Tuning a nanobody against ribosomal protein L11 methyltransferase

A tryptophan on a beta strand was the landmark of this site on ribosomal protein L11 methyltransferase, from a termite gut metagenome. The sequence used may represent one domain of the enzyme. All structures and outcomes here were computed, and none rests on a binding measurement.

Target sequence: MNYLEFTFHTIPSTEIIHDVLSAVLGEVGFDSFMEHECGIKGYIPKEAFNKEAMEEALRDFPLDDVRISYIWQEAEDKDWNEEWEKNRQ

Starting nanobody: EVKLVESGGGLVQPGGSLRLSCAASGSILPLLTMGWYRQTPGKQRDLVADINIIGGTLYGDSVKGRFTISRDNTKNTVYLQMNSLKPEDTAVYYCYGRFWISETYWGQGTQVTVSS

In silico complex, binder last:
């Protein structure tokens, strides 16, 4: 509940690009990453998230000819209280 | 080519409501993110709200609780319901959309004026 999960895709999709992307995102507050088909997933606490900072860092991506897209959603903690998500009545 | 066509702006009294629409057209896949920025003269564009293709939303602090963004993916259209409008909401509202961060599309803007 405290986290946003971002799913990033890159073209090209290479280990080097994904490693650089993880490093860039770490500098703007992402604290963990997972491998994902054609990209990575990244996790950031909601209170640390700053869209402007993330987007500026991505626009300044240090490798040429890399295209990046993303979506996001609220992340659920796996070890506690998925039922706390409770129905949205 | 992608074109964004905004509608729904106008003049409204404080406390009133407006609903903005923005339709994306062209032979393009659905845009991953669509939303609205607004701009007053001499200032940079500020985020109002955006929504991604799976329904995740972000709102600017000044509009939380008063504005609601939604989208219809089958029509590639985004809507902004603006309630409890204040004079401070007066601005040109720009629809935007993108798939890749580096390839943002912008509408031409629609004026919203909140004045007695």
């Amino acid at each position: 509940m405290n986290y946003l999960e971002f799913t990033f895709h890159t073209i090209p999709s290479t280990e080097i690009i994904h490693d650089v992307l993880s490093a860039v995102l770490g500098e703007v507050g992402f604290d963990s990453f997972m491998e994902h088909e054609c990209g990575i997933k990244g996790y950031i606490p909601k209170e640390a998230f700053n869209k402007e900072a993330m987007e500026e860092a991505l626009r300044d991506f240090p490798l040429d000819d890399v295209r990046i897209s993303y979506i996001w959603q609220e992340a659920e903690d796996k070890d506690w209280n998925e039922e706390w998500e409770k129905n949205r009545q | 080519e992608v074109k964004l066509v905004e509608s729904g702006g106008g003049l409204v009294q404080p406390g009133g409501s407006l609903r903005l629409s923005c339709a994306a057209s062209g032979s393009i896949l659905p845009l991953l993110t669509m939303g609205w920025y607004r701009q007053t003269p001499g200032k940079q564009r500020d985020l109002v709200a955006d929504i991604n293709i799976i329904g995740g939303t972000l709102y600017g602090d000044s509009v939380k609780g008063r504005f609601t963004i939604s989208r219809d993916n089958t029509k590639n259209t985004v809507y902004l319901q603006m309630n409890s409008l204040k004079p401070e909401d007066t601005a040109v509202y720009y629809c935007y959309g993108r798939f890749w961060i580096s390839e943002t599309y912008w509408g031409q803007g629609t004026q919203v004026t909140v004045s007695s």

Numbering runs sequentially along each chain, without an antibody scheme. The target's Trp72 ended up against the binder's Thr33 in CDR1 and Asp50, Asn52 and Leu58 in CDR2 in the starting model. CDR3 followed the same target strand back to Arg67 and reached a helix carrying Lys51, Glu55 and the target's own Leu58. Each step made two substitutions in the nanobody and was compared with the baseline, the best design up to then.

Step 1. D50N+L58V was predicted to be severely damaging. In CDR2, Asp50 had formed a salt bridge with the target's Lys51 and rested on its Trp72, while the binder's Leu58 had touched target Phe49 and Trp72. Asparagine lacks the charge and valine has less reach, so either could have mattered. The variant had no reliable docking position and was dropped.

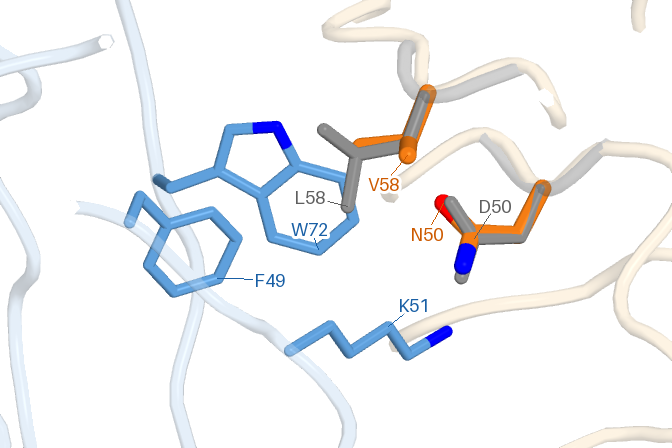
D50N and L58V overlaid on the earlier pose, with old side chains gray, new ones orange, and target Phe49, Lys51 and Trp72 blue. These views use one predicted model apiece and draw its polar contacts as dashes; the text counts only contacts that most of the models share.

Step 2. N52S+L58P brought a large predicted loss. Asn52 had lain against the target's Ile71 and Trp72 and hydrogen-bonded to the Trp72 backbone. Serine may have been too short for that role, and proline could have distorted the CDR2 strand. With no dependable model of the complex, both ideas remained conjecture.

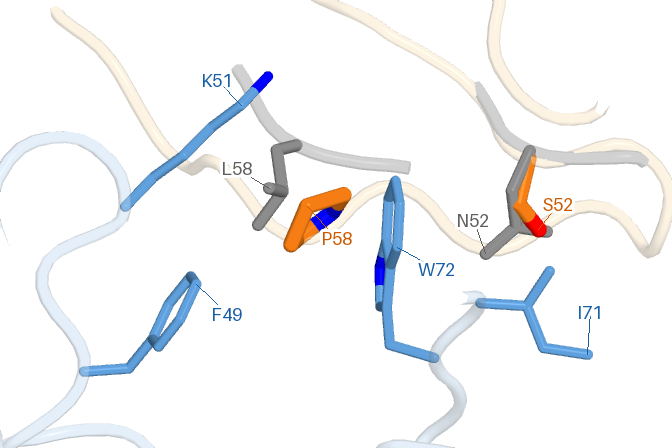
N52S and L58P overlaid on the earlier pose, near target Phe49, Lys51, Ile71 and Trp72.

Step 3. D50E+N52V was also predicted to be very damaging, leaving the nanobody's placement uncertain. Glutamate kept the charge that had paired with target Lys51 but lengthened the side chain, while valine could not reproduce Asn52's hydrogen bond. Preserving the charge was not enough in this combination.

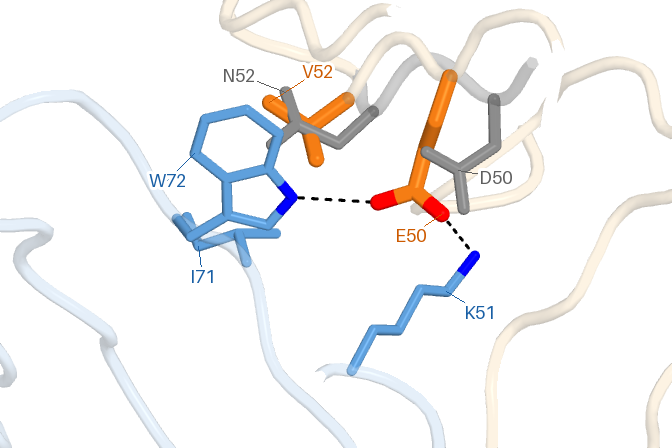
D50E and N52V with target Lys51, Ile71 and Trp72.

Step 4. I54F+Y96D gave a predicted loss. In CDR2, Ile54 had touched the target's Ile71 and Gln73, whereas phenylalanine kept only Ile71. In CDR3, aspartate lost Tyr96's hydrogen bond to target Lys51 and found no stable partner, despite its complementary charge. Framework Leu47 newly met Lys51, evidently without compensating.

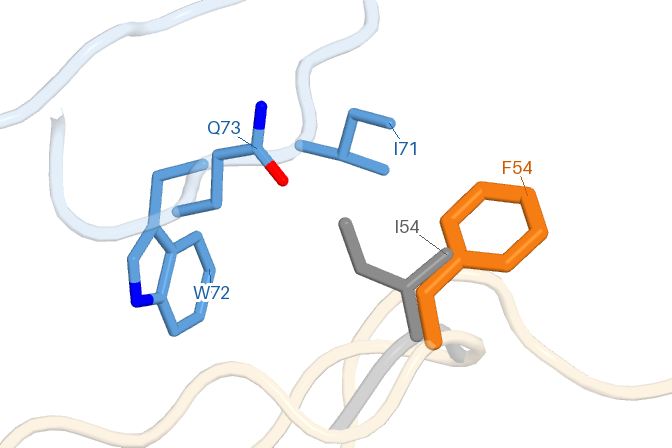
I54F beside target Ile71, Trp72 and Gln73.

Step 5. For L29F+N52D, the predicted loss was large, and no trustworthy pose emerged. Leu29 in CDR1 had made no lasting target contact, so any effect there may have been on loop shape. Aspartate resembles Asn52 in size but cannot normally donate a side-chain hydrogen bond, a possible drawback beside the target's backbone.

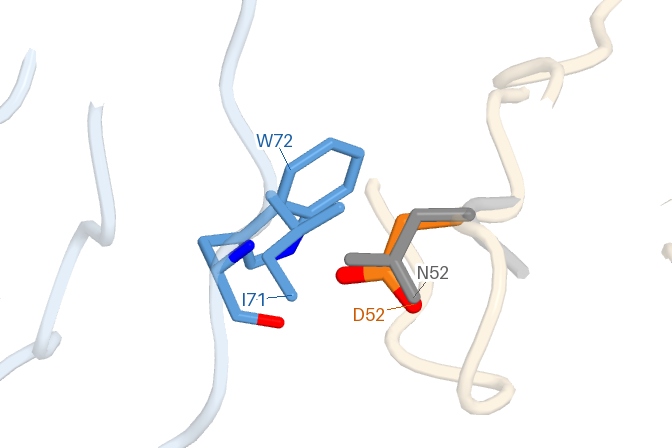
N52D overlaid on the earlier pose, with target Ile71 and Trp72.

Step 6. I54V+L58F was predicted to be damaging. Valine gave up Ile54's contacts with target Ile71 and Gln73 and only grazed Trp72. Phe58 kept the leucine's partners and added target Lys51, which binder Leu47 also reached. However, the binder's Asp50 left Trp72 and its Tyr96 lost the bond to Lys51. The added packing apparently did not offset these losses.

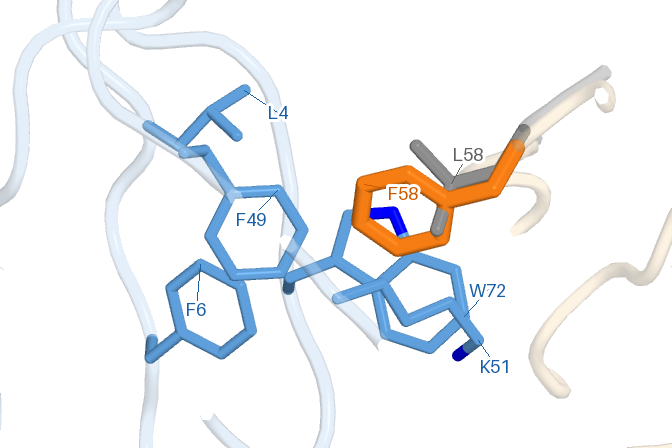
L58F among target Leu4, Phe6, Phe49, Lys51 and Trp72.

Step 7. A large predicted loss followed I53K+I101S, with no credible docked arrangement. Ile53 in CDR2 had only brushed target Ile71. Ile101 in CDR3, by contrast, had nestled among the target's Leu58, Ile68 and Tyr70, with a backbone-to-backbone hydrogen bond to Ile68. Small, polar serine plausibly suited that hydrophobic patch poorly, though the new lysine may have contributed.

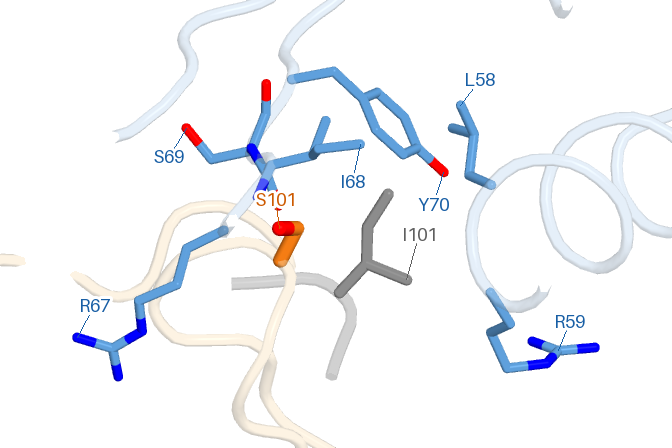
I101S overlaid on the earlier pose, with target Leu58, Arg59, Arg67, Ile68, Ser69 and Tyr70.

Step 8. N52D+I101V was predicted to be strongly damaging. Yet Asp52 retained the asparagine's contacts, and Val101 lost only the packing against target Ile68, keeping the backbone bond. The contacts did not explain so large a drop. One possibility was the cost of partly burying a new negative charge against an already acidic target.

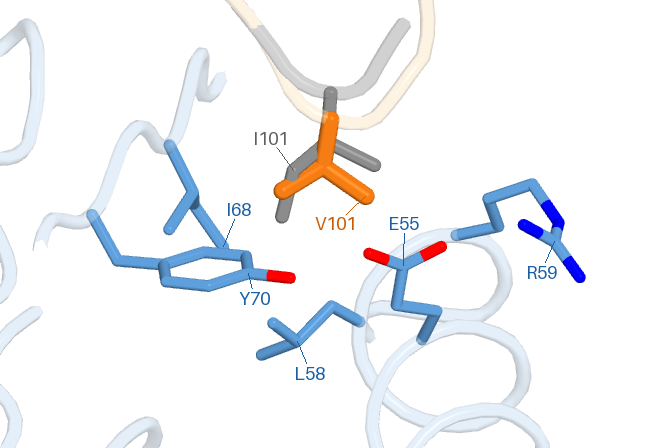
I101V with target Glu55, Leu58, Arg59, Ile68 and Tyr70.

Step 9. R98M+W100G, both in CDR3, produced a predicted loss. Methionine replaced Arg98's salt bridge to target Glu55 and hydrogen bond to Tyr70 with simple packing on Tyr70. Trp100 had covered the target's Ile11, Arg67, Ile68 and Ser69, whereas glycine merely skimmed the last two. The nanobody shifted, bringing its Ile101 against target Glu55 and Arg59 and taking its Leu32 off Ile71. Lost charge pairing and lost bulk were both plausible causes.

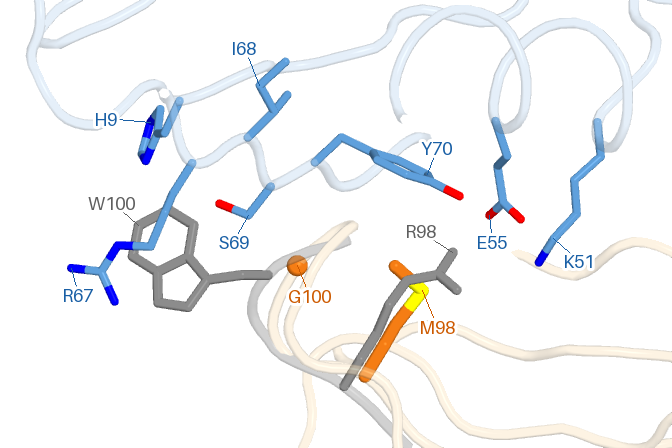
R98M and W100G with target His9, Lys51, Glu55, Arg67, Ile68, Ser69 and Tyr70.

Step 10. L58S+F99R was predicted to be highly damaging, and the complex could not be modelled convincingly. Serine removed the hydrophobic side chain facing target Phe49 and Trp72. Arginine replaced the CDR3 ring that had rested on target Ser69. Both substitutions traded nonpolar surface for polar groups, and their effects could not be separated.

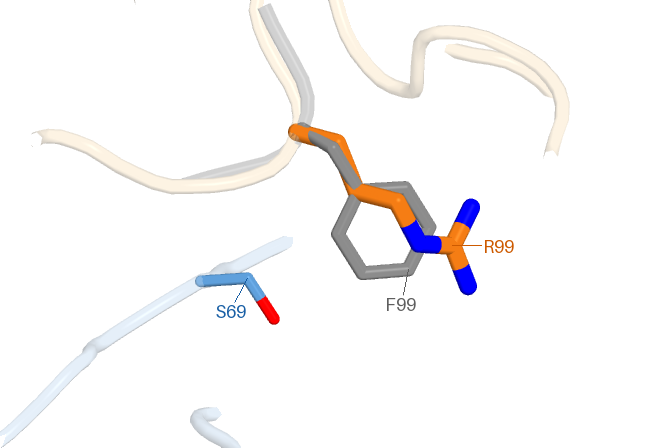
F99R overlaid on the earlier pose, beside target Ser69.

Step 11. N52Y+L58F was predicted to be tolerated, with essentially no net change. Tyr52 gave up target Ile71 and the Trp72 backbone bond, but packed against Tyr70 and Trp72 and hydrogen-bonded to Lys51 and Tyr70. Phe58 again added target Lys51. The binder's Leu47 and Ile101 gained contacts, while its Asp50, Tyr96 and Arg98 each lost one. The exchanges seemed to cancel, and the starting design remained the baseline.

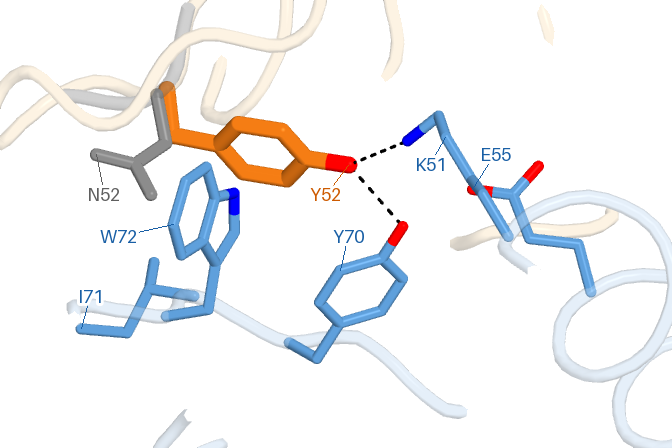
N52Y with target Lys51, Glu55, Tyr70, Ile71 and Trp72.

Step 12. T57V+S102Q was predicted to be advantageous. In CDR2, Thr57 had scarcely met target Trp72, whereas Val57 hydrogen-bonded to it through its own backbone, suggesting a subtle repositioning. In CDR3, Ser102 had lacked a steady partner, but the longer glutamine bonded to the backbone of target Val66 and Ile68 and lay against Arg67. Either could have supplied the benefit, and both entered the baseline.

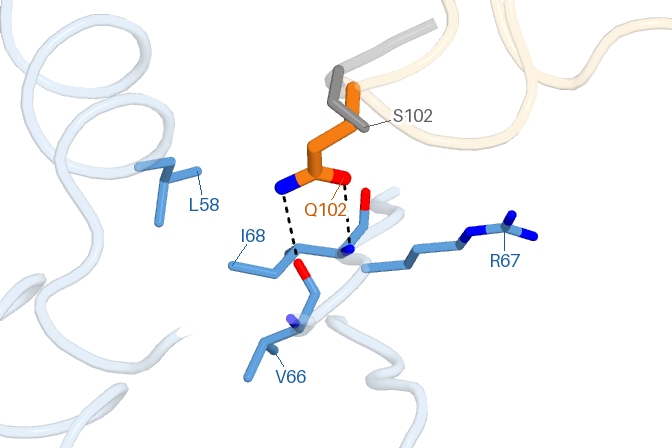
S102Q with target Leu58, Val66, Arg67 and Ile68.

Step 13. D50S+I54G led to a large predicted loss. Ser50 still touched target Trp72 but made no salt bridge with Lys51, and Gly54 lost Ile71 and Gln73 altogether. The binder's Tyr96 also released Lys51, and its Ile101 exchanged target Tyr70 for Glu55. Trimming both side chains probably left CDR2 with too little grip.

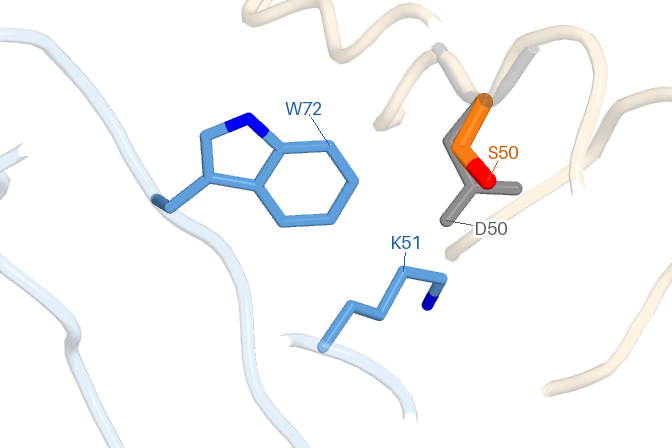
D50S with target Lys51 and Trp72.

Step 14. T33I+I101V yielded a predicted gain, and both substitutions were kept. In CDR1, the more hydrophobic Ile33 added target Tyr70 to the threonine's contact with Trp72. Val101 shed its packing on target Ile68 but kept the backbone bond. The binder's Arg98 no longer sat near the like-charged target Lys51, although Gln102 lost its bond to target Val66. Valine's presence here suggested that N52D had been the greater liability in step 8, though the backgrounds differed.

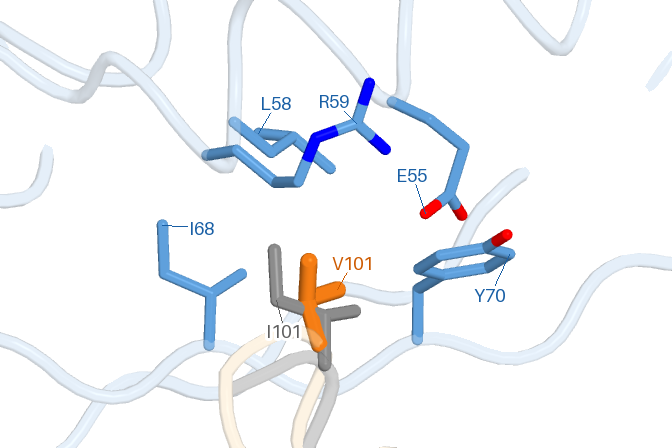
I101V among target Glu55, Leu58, Arg59, Ile68 and Tyr70.

Step 15. N52Y+L58V was predicted to be severely damaging. Tyr52 again traded the Trp72 backbone bond for contacts around target Lys51 and Tyr70, while Val58 abandoned Phe49 and Trp72 and touched only Lys51. The binder's Ile33 lost Trp72, and its Tyr37 and Asp50 lost contacts with Lys51, despite additions at Phe99 and Gln102. The contrast with step 11 pointed toward Val58, although the baseline had since changed.

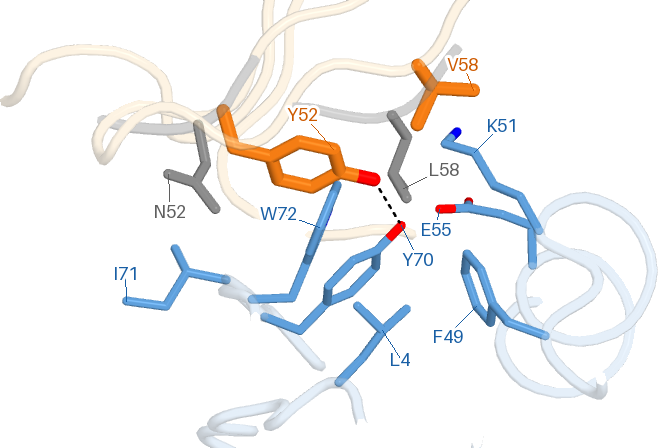
N52Y and L58V with target Leu4, Phe49, Lys51, Glu55, Tyr70, Ile71 and Trp72.

Step 16. With I51D+L58I came a large predicted loss. Ile58 kept the leucine's partners, and binder position 51 still only grazed target Trp72. Just framework Tyr37's hydrogen bond to target Lys51 disappeared, so the contacts explained little. Position 51 usually faces a nanobody's core, where aspartate could have destabilized CDR2.

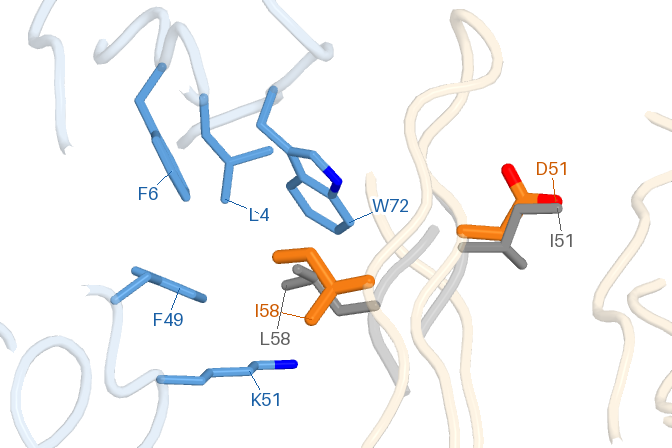
I51D and L58I with target Leu4, Phe6, Phe49, Lys51 and Trp72.

Step 17. L58F+W100Y was predicted to be advantageous and became the baseline. Phe58 kept target Phe49 and exchanged Trp72 for Lys51, while Tyr100 preserved all the tryptophan's partners. Val101 reached target Arg59, and Gln102 bonded to the backbone of the target's Leu58. The binder's Tyr37 and Tyr96 lost their bonds to Lys51, and Asp50 lost its packing there but kept the salt bridge. A closer CDR3 fit against the helix may have helped, but neither substitution was tested alone.

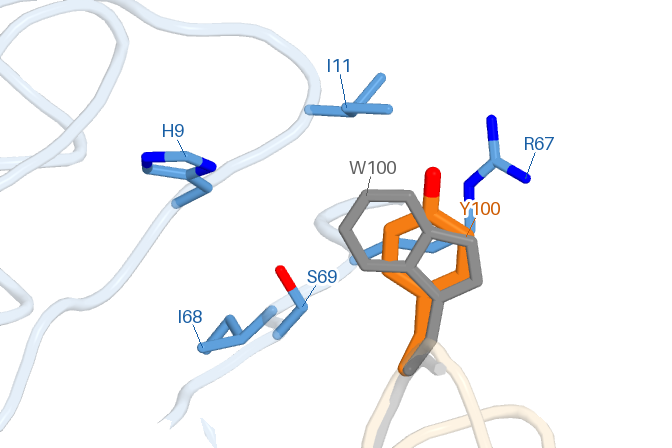
W100Y with target His9, Ile11, Arg67, Ile68 and Ser69.

The best design overall carried T33I+T57V+L58F+W100Y+I101V+S102Q. Its interface was modelled with confidence, and its predicted gain over the start was large.

Final nanobody: EVKLVESGGGLVQPGGSLRLSCAASGSILPLLIMGWYRQTPGKQRDLVADINIIGGVFYGDSVKGRFTISRDNTKNTVYLQMNSLKPEDTAVYYCYGRFYVQETYWGQGTQVTVSS

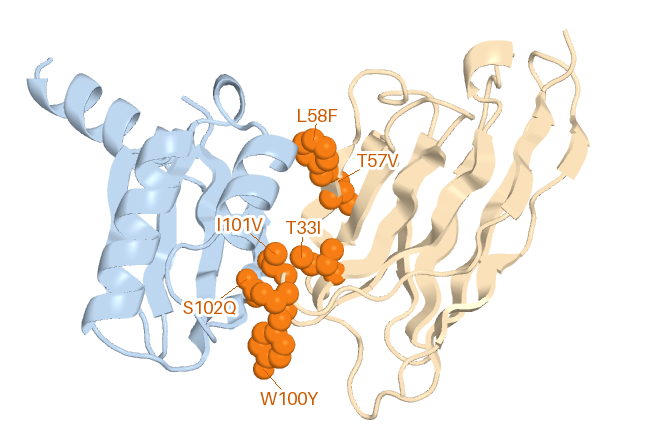
The final complex, with the target pale blue, the binder pale orange, and side chains that differ from the start as orange spheres.

The predictions favored a binder that surrounded the target's Trp72 and followed its strand, though paired substitutions make each preference provisional. Around Trp72, that meant hydrophobic Ile33, hydrogen bonds from Asn52 and the Val57 backbone, and Ile54 spanning target Ile71 and Gln73. Target Lys51 was best served by Asp50, with leucine or phenylalanine at binder position 58 covering nearby Phe49. In CDR3, the favored features were an aromatic ring at 100, a branched hydrophobic residue at 101 between helix and strand, and Gln102 reaching the target's backbone. Binder Arg98 and Glu103 paired with target Glu55 and Arg67, respectively, though Glu103 was never varied.

The predictions argued against replacing Asp50 or Ile54, putting aspartate at binder position 51 or 52, using small or beta-branched side chains at 58, and stripping the nonpolar bulk from 100 or 101.